Biochemist: What surface does this minibinder cover on RsfS, the bacterial ribosomal silencing factor? Here are the sequences.

Target: MKDKSFKIIENSLEDIKALDTKVLNLQKLNTFTDTLLITSGSSSTHMSAISDRVIDDLKKNKIPIQSVQGKNSSDWILLDLGNIVINIMSVSARQYYDLESLWDDSLA

Starting binder: MEIKRKFKISLYKEGDKYFAIVEKTVTEDGEEPTEEVVAEVSDAASLHEAMADAVKEVKEAKKNQ

The predicted pose of the binder on its target:
């Protein structure tokens, strides 16, 4: 939690009651971003509300958003800030893609 | 002897396209890790597409372990 943007996002997600937020620090992996955030919405409407709330709070704090992808998706919305990538997923899509295990080094 | 396998996805952008490289690292006790590229995603139109395709490649690679 070393970024102003991250604190704003964390507060936004708490306020909108996003489910099961997990944060992966990818700084040591020399990959596409420093922080991968994964959270869930209980419905496509909730996922959209999460996305809108995070976007609005970032804009209010003048933090640029590079792209919003999958905005009309019922299973996976991606917000790309550059140094942080936010994945808002349905519970079922999150289980299927299992992004959390790809960088967690817990695979056997 | 214990064999540890982990997968790494490296994503990057060139121009308006996204690319991903899926690597497998195999470590045996007392040995140096070995790395192998097991899949590549090229010319994805979005980060979302590149990540989704890379994950599918990891899932396929796990079936072959």
């Amino acid at each position: 939690m070393k970024d102003k943007s991250f604190k704003i996002i964390e507060n936004s997600l708490e306020d909108i009651k996003a489910l099961d937020t997990k944060v992966l620090n990818l700084q040591k992996l020399n990959t596409f971003t420093d922080t991968l955030l994964i959270t869930s919405g209980s419905s496509s409407t909730h996922m959209s509300a999460i996305s809108d709330r995070v976007i609005d709070d970032l804009k209010k704090n003048k933090i640029p958003i590079q792209s919003v992808q999958g905005k009309n998706s019922s299973d996976w919305i991606l917000l790309d800030l550059g140094n942080i990538v936010i994945n808002i997923m349905s519970v079922s899509a999150r289980q299927y893609y299992d992004l959390e295990s790809l960088w967690d080094d817990s695979l056997a | 002897m214990e064999i540890k396998r982990k997968f790494k996805i490296s994503l990057y952008k060139e121009g308006d396209k996204y690319f991903a490289i899926v690597e497998k690292t195999v470590t045996e006790d007392g040995e140096e890790p070995t790395e192998e590229v097991v899949a590549e995603v090229s010319d994805a139109a979005s980060l979302h597409e590149a990540m989704a395709d890379a994950v599918k490649e990891v899932k396929e690679a796990k079936k072959n372990q």

Structural biologist: It covers a largely hydrophobic face built from strands, loops and a short helical stretch, using mainly its own helix and first strand. All the structures and effects on binding here are computed, not measured.

Biochemist: Take the binder substitutions L11P+S46T. L11, in the first strand, rests against target F32, while S46, just before the helix, grazes target Q69.

Structural biologist: The modelled interaction gets stronger, making this the running best. P11 keeps the F32 contact and T46 sits more fully against Q69. Proline may stiffen the backbone and threonine adds a methyl group, but their contributions can't be separated.

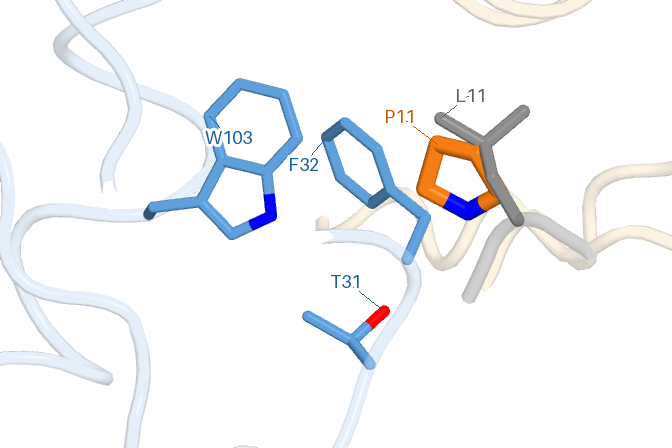
L11P beside target T31, F32 and W103, with the old side chain gray, the new one orange and target residues blue. Here and below, any dashes link polar atoms that lie close in one sampled model; a bond that most other predictions lack is treated as absent in the text.

Biochemist: What about M51E+V55K, in the helix? M51 touches target F32, W76 and L99, and V55 touches Y97.

Structural biologist: The modelled interaction becomes much weaker, and the binder can't be placed reliably. Charged groups probably pay heavily for shedding water against this hydrophobic patch.

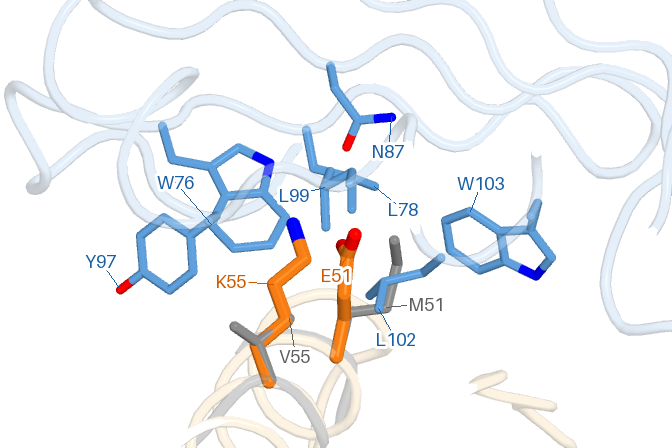
M51E+V55K laid onto the earlier pose, near target W76, Y97 and L99.

Biochemist: And T46A+K59W? T46 meets target Q69, while helix residue K59 lies along target Y96 and hydrogen-bonds to its backbone.

Structural biologist: This gives a far weaker modelled interaction, with no trustworthy placement. Alanine offers Q69 less surface, and tryptophan lacks lysine's flexible reach; either could matter.

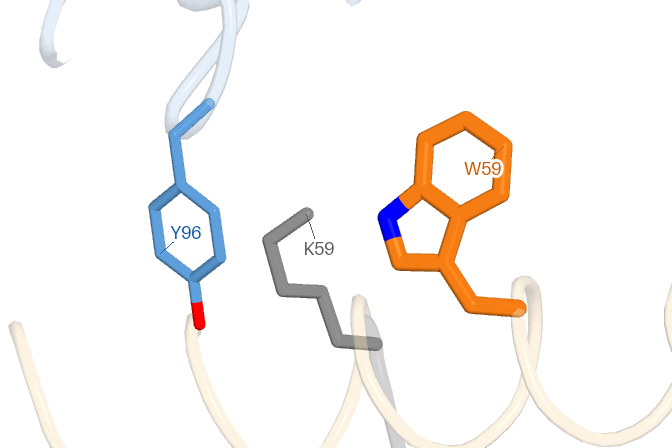
K59W laid onto the earlier pose, beside target Y96.

Biochemist: Next is M51R+A52V. M51 sits in that hydrophobic patch, and A52 touches target W76.

Structural biologist: The modelled interaction weakens sharply, leaving the arrangement uncertain. Arginine may bury a charge, while valine may crowd W76 and suits a helix less well than alanine.

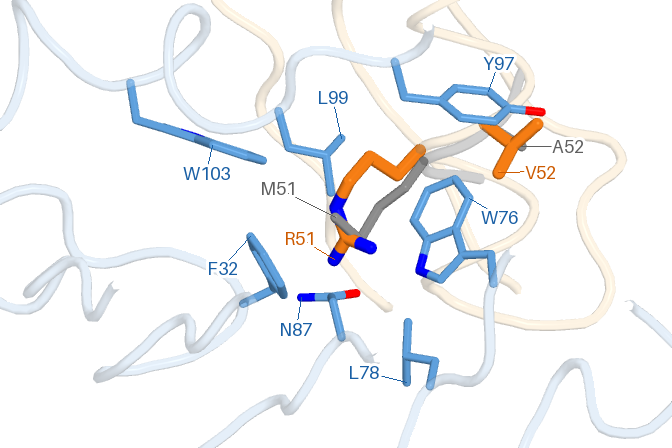
M51R+A52V laid onto the earlier pose, near target F32, W76, Y97 and L99.

Biochemist: How does M51E+V58K fare? Besides M51, it replaces a helix valine that contacts target L102.

Structural biologist: It is much weaker in the model, with no dependable pose. Every charged replacement of M51 so far fits a need for a nonpolar side chain, though each has a companion substitution.

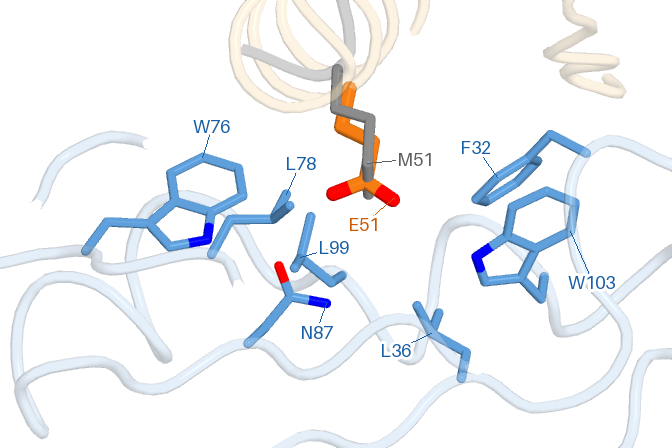
M51E near target F32, W76 and L99.

Biochemist: What does T25I do? T25, in the second strand, has no lasting contact with the target.

Structural biologist: The modelled interaction is essentially unchanged, so the running best keeps threonine. Isoleucine makes no lasting contact either, which probably explains the indifference.

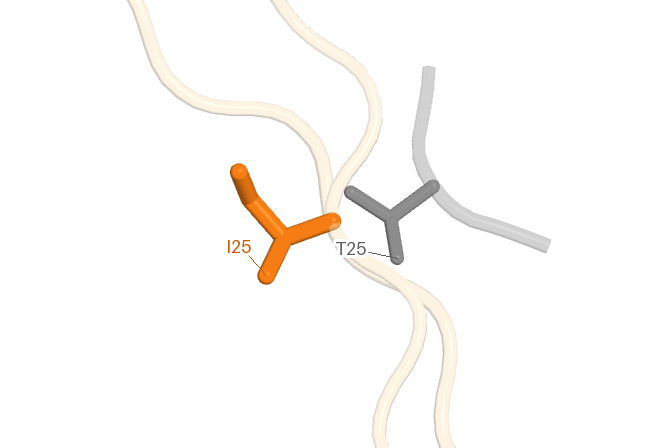
T25I, with no target residue close enough to draw.

Biochemist: Consider M51L+A52P, at the neighbouring helix positions that both touch target W76.

Structural biologist: The modelled interaction gets weaker, and the pose is doubtful. Leucine stays hydrophobic but changes shape, while proline removes a backbone hydrogen-bond donor and may kink the helix. This doesn't tell us whether leucine alone is acceptable.

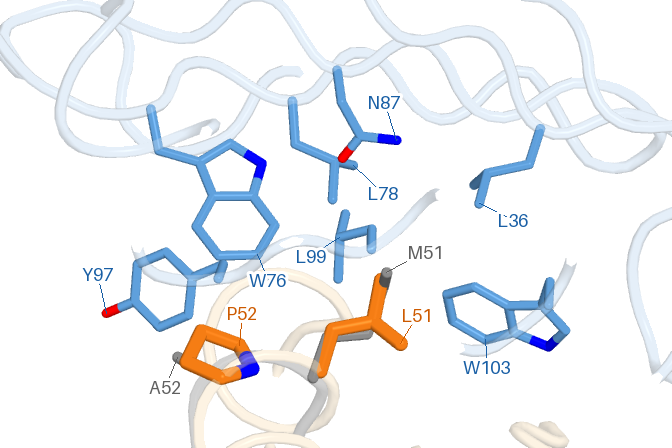
M51L+A52P near target W76, Y97 and L99.

Biochemist: Then K8R+H48Q. K8, in the first strand, skims target L102. H48, in the helix, touches target Q69, W76 and L78, with a backbone hydrogen bond to Q69.

Structural biologist: Here the modelled interaction strengthens, and both substitutions enter the running best. R8 lies against target W103. Q48 keeps histidine's contacts and hydrogen-bonds to the backbone of target G70 and W76, although binder M51 loses F32. Arginine suits aromatic rings, and glutamine's flexible amide suits exposed backbone, so either may help.

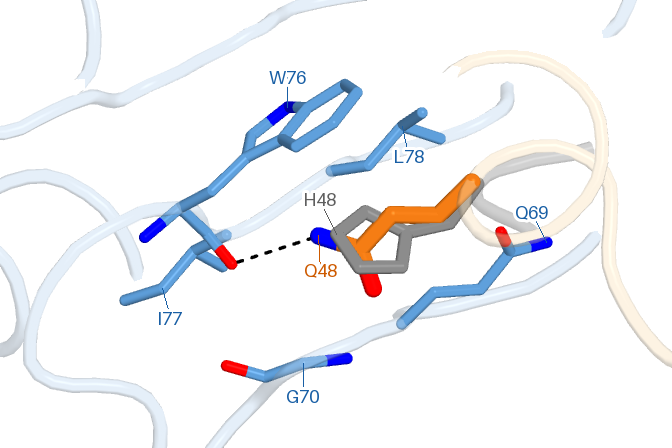
H48Q beside target Q69, G70, W76 and L78.

Biochemist: What about F7Y+P11L+Q48H? F7, in the first strand, brushes target S101 and L102. The other substitutions restore starting residues, replacing P11 against F32 and Q48 against Q69, W76 and L78.

Structural biologist: The modelled interaction gets far weaker and the binder shifts. Y7 remains marginal, L11 adds backbone hydrogen bonds to target T31 and F32, and binder V58 gains contact with L102. However, H48 lacks the G70 bond and the L78 contact. Those losses may matter, and extra hydrogen bonds elsewhere clearly guarantee nothing.

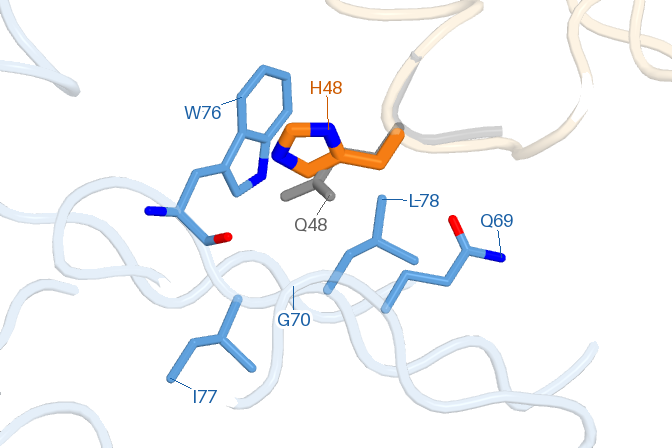
Q48H beside target Q69, G70, W76 and L78.

Biochemist: And F7V+L47M? F7 is peripheral, whereas helix residue L47 nestles among target F32, L78 and V85, its backbone bonding to Q69.

Structural biologist: A much weaker modelled interaction results, without a credible pose. Leucine's branched shape may fit that pocket better than methionine, or shrinking F7 may unsettle the binder.

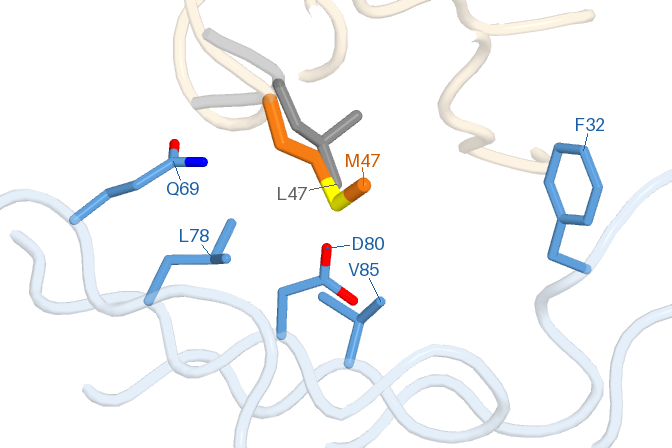
L47M among target F32, Q69, L78 and V85.

Biochemist: What happens with P11A alone, replacing the proline against target F32?

Structural biologist: The modelled interaction gets much weaker. A11 still touches F32 and makes a backbone hydrogen bond to T31, but binder Q48 loses its bond to target G70. This isolates proline's value over alanine; its ring may fill space or hold the strand in a useful shape.

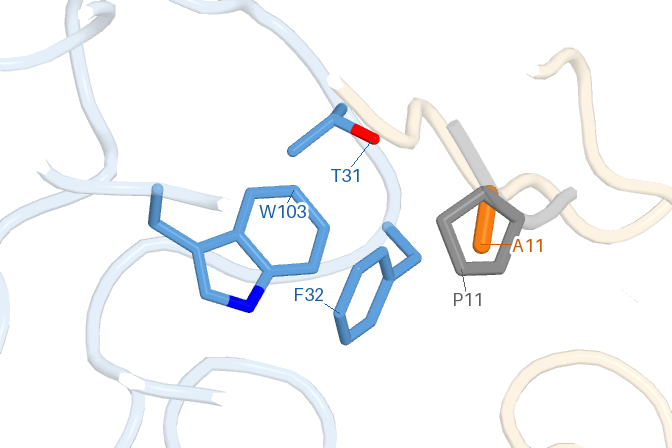
P11A beside target T31, F32 and W103.

Biochemist: Now P11N+T46I+L47I, covering the contacts with target F32, Q69 and the L78 and V85 pocket.

Structural biologist: The modelled interaction is far weaker, and the placement unresolved. Asparagine puts a polar group by F32, I46 lacks threonine's hydroxyl, and I47 branches closer to the backbone than leucine. Any could contribute.

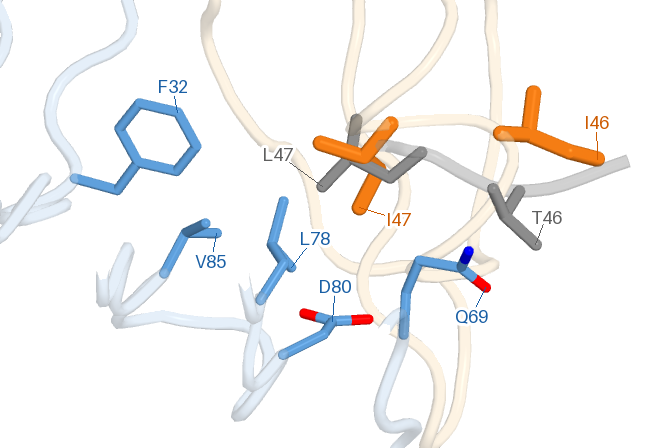
L47I and T46I near target F32, Q69, L78 and V85.

Biochemist: How about P11F+Q48N+K59H? The old residues meet target F32, the region around W76, and Y96, respectively.

Structural biologist: The model gives a much weaker interaction and no convincing pose. Asparagine and histidine may be too short to reach the target's backbone, and phenylalanine gives up proline's constraint.

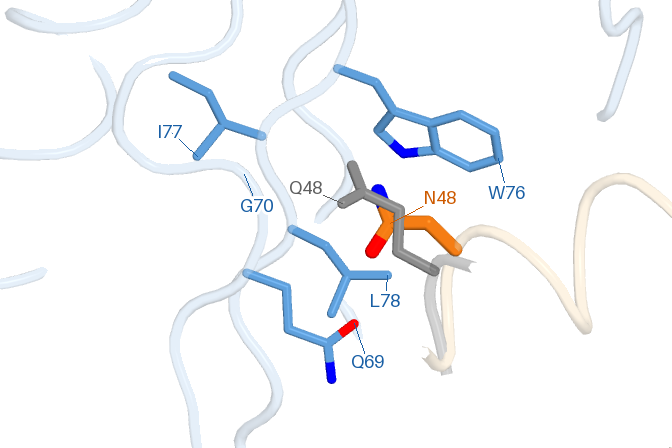
Q48N near target Q69, G70, W76 and L78.

Biochemist: What of F7M by itself? F7 only grazes target S101 and L102.

Structural biologist: The modelled interaction gets weaker. M7 grazes the same residues, so the contacts don't explain it. An aromatic ring here might support the binder's own fold.

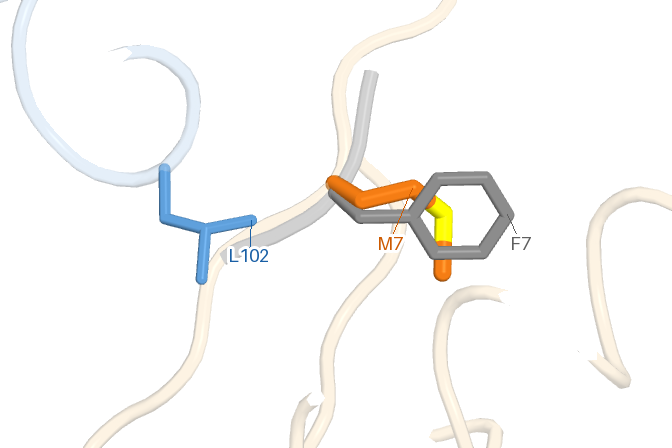
F7M near target L102.

Biochemist: Next, F7Y+E23Y+D29E. Beyond F7's light touch, neither E23 in the second strand nor D29 in a loop holds a contact with the target.

Structural biologist: The modelled interaction gets stronger, and all three join the running best. Y7 stays marginal, and Y23 and E29 stay off the interface. Binder P11 gains contact with target W103 and a backbone hydrogen bond to T31, while binder I9 loses one to W103. The effect may be indirect. F7Y also appears in a much weaker modelled variant, so it earns no separate credit.

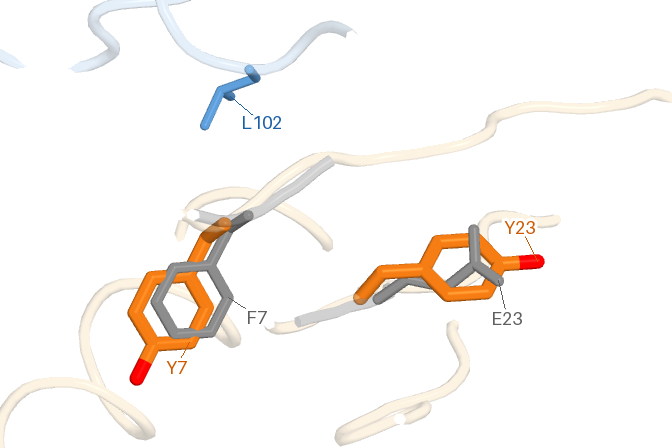
F7Y and E23Y, with target L102.

Biochemist: And S10A+T46I+L47R? S10, in the first strand, brushes target T31, T46 meets Q69, and L47 fills the hydrophobic pocket.

Structural biologist: The modelled interaction weakens greatly, with no reliable placement. Arginine's bulk and charge among F32, L78 and V85 are plausible causes, though the other substitutions may contribute.

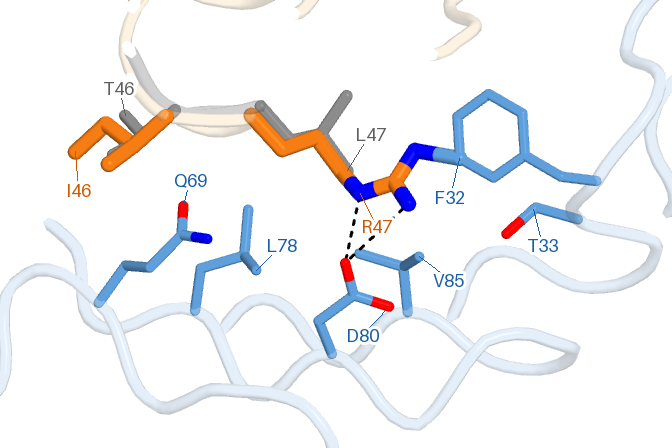
L47R and T46I near target F32, Q69, L78 and V85.

Biochemist: What about I9Y+L47F? I9 touches target L102 and W103, pairing backbones with L102, and L47 occupies its pocket.

Structural biologist: The modelled interaction ends up much weaker. Y9 touches L102 but loses W103 and the backbone pairing. F47 keeps F32 and meets target D80, losing L78, V85 and the Q69 bond. The rings seem too bulky to sit where the aliphatic side chains do.

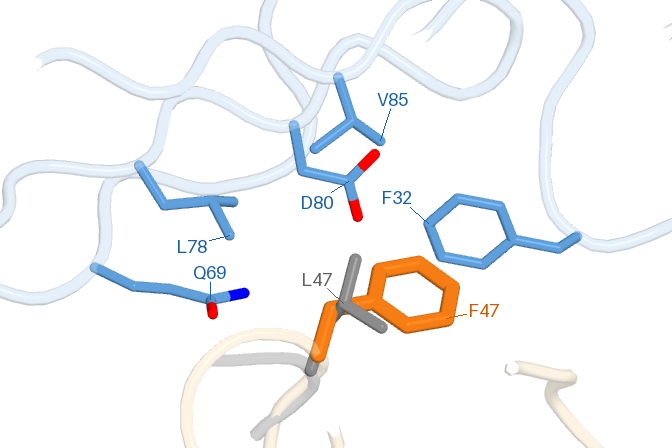
L47F near target F32, L78, D80 and V85.

Biochemist: And Y18W? Y18, in the second strand, just reaches target D80.

Structural biologist: The modelled interaction gets stronger, so W18 is kept. It rests against target F32, although binder M51 loses L99. The larger ring probably covers hydrophobic surface that tyrosine misses.

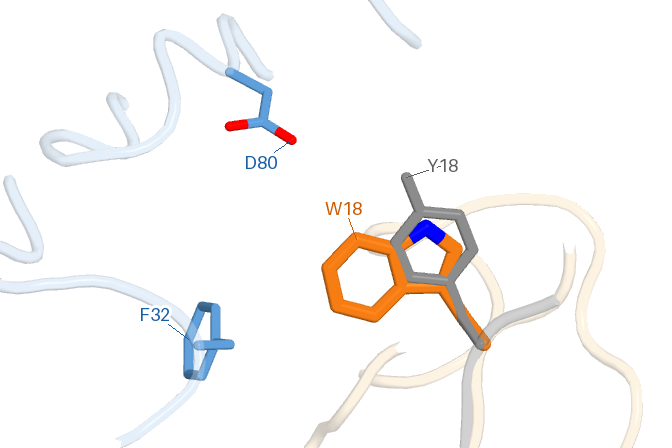
Y18W beside target F32 and D80.

Biochemist: Which design is best overall?

Structural biologist: That one, carrying F7Y+K8R+L11P+Y18W+E23Y+D29E+S46T+H48Q. Its modelled interaction is far stronger than the starting design's, and its interface is confidently predicted.

Final binder: MEIKRKYRISPYKEGDKWFAIVYKTVTEEGEEPTEEVVAEVSDAATLQEAMADAVKEVKEAKKNQ

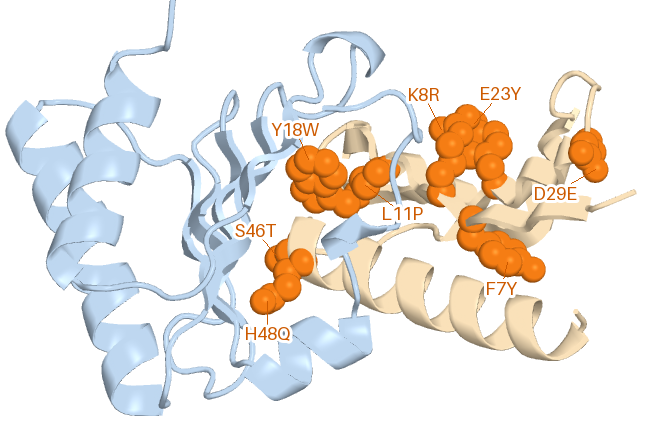
The final complex, with the target pale blue, the binder pale orange and side chains that differ from the start as orange spheres.

Biochemist: So what does this target want from a binder?

Structural biologist: The predictions favor a hydrophobic centre of well-fitted side chains: binder L47 among target F32, L78 and V85, M51 against W76, V55 against Y97, and I9 against L102 and W103. Around target F32, they favor proline at binder position 11 and tryptophan at 18, both supported by single substitutions, as is an aromatic ring over methionine at 7.

At the rim, they favor polar residues able to reach a partner. Binder Q48 bonds to the backbone of target W76, K59 to that of Y96, and K6 to those of S101 and W103, also forming a salt bridge with D105. T46 leans on target Q69, and R8 on W103.

They disfavor charges at binder positions 47, 51, 55 and 58, large rings at 9 and 47, proline within the helix, and shorter side chains at 48 and 59. Those warnings come from combined substitutions, so each is less certain individually.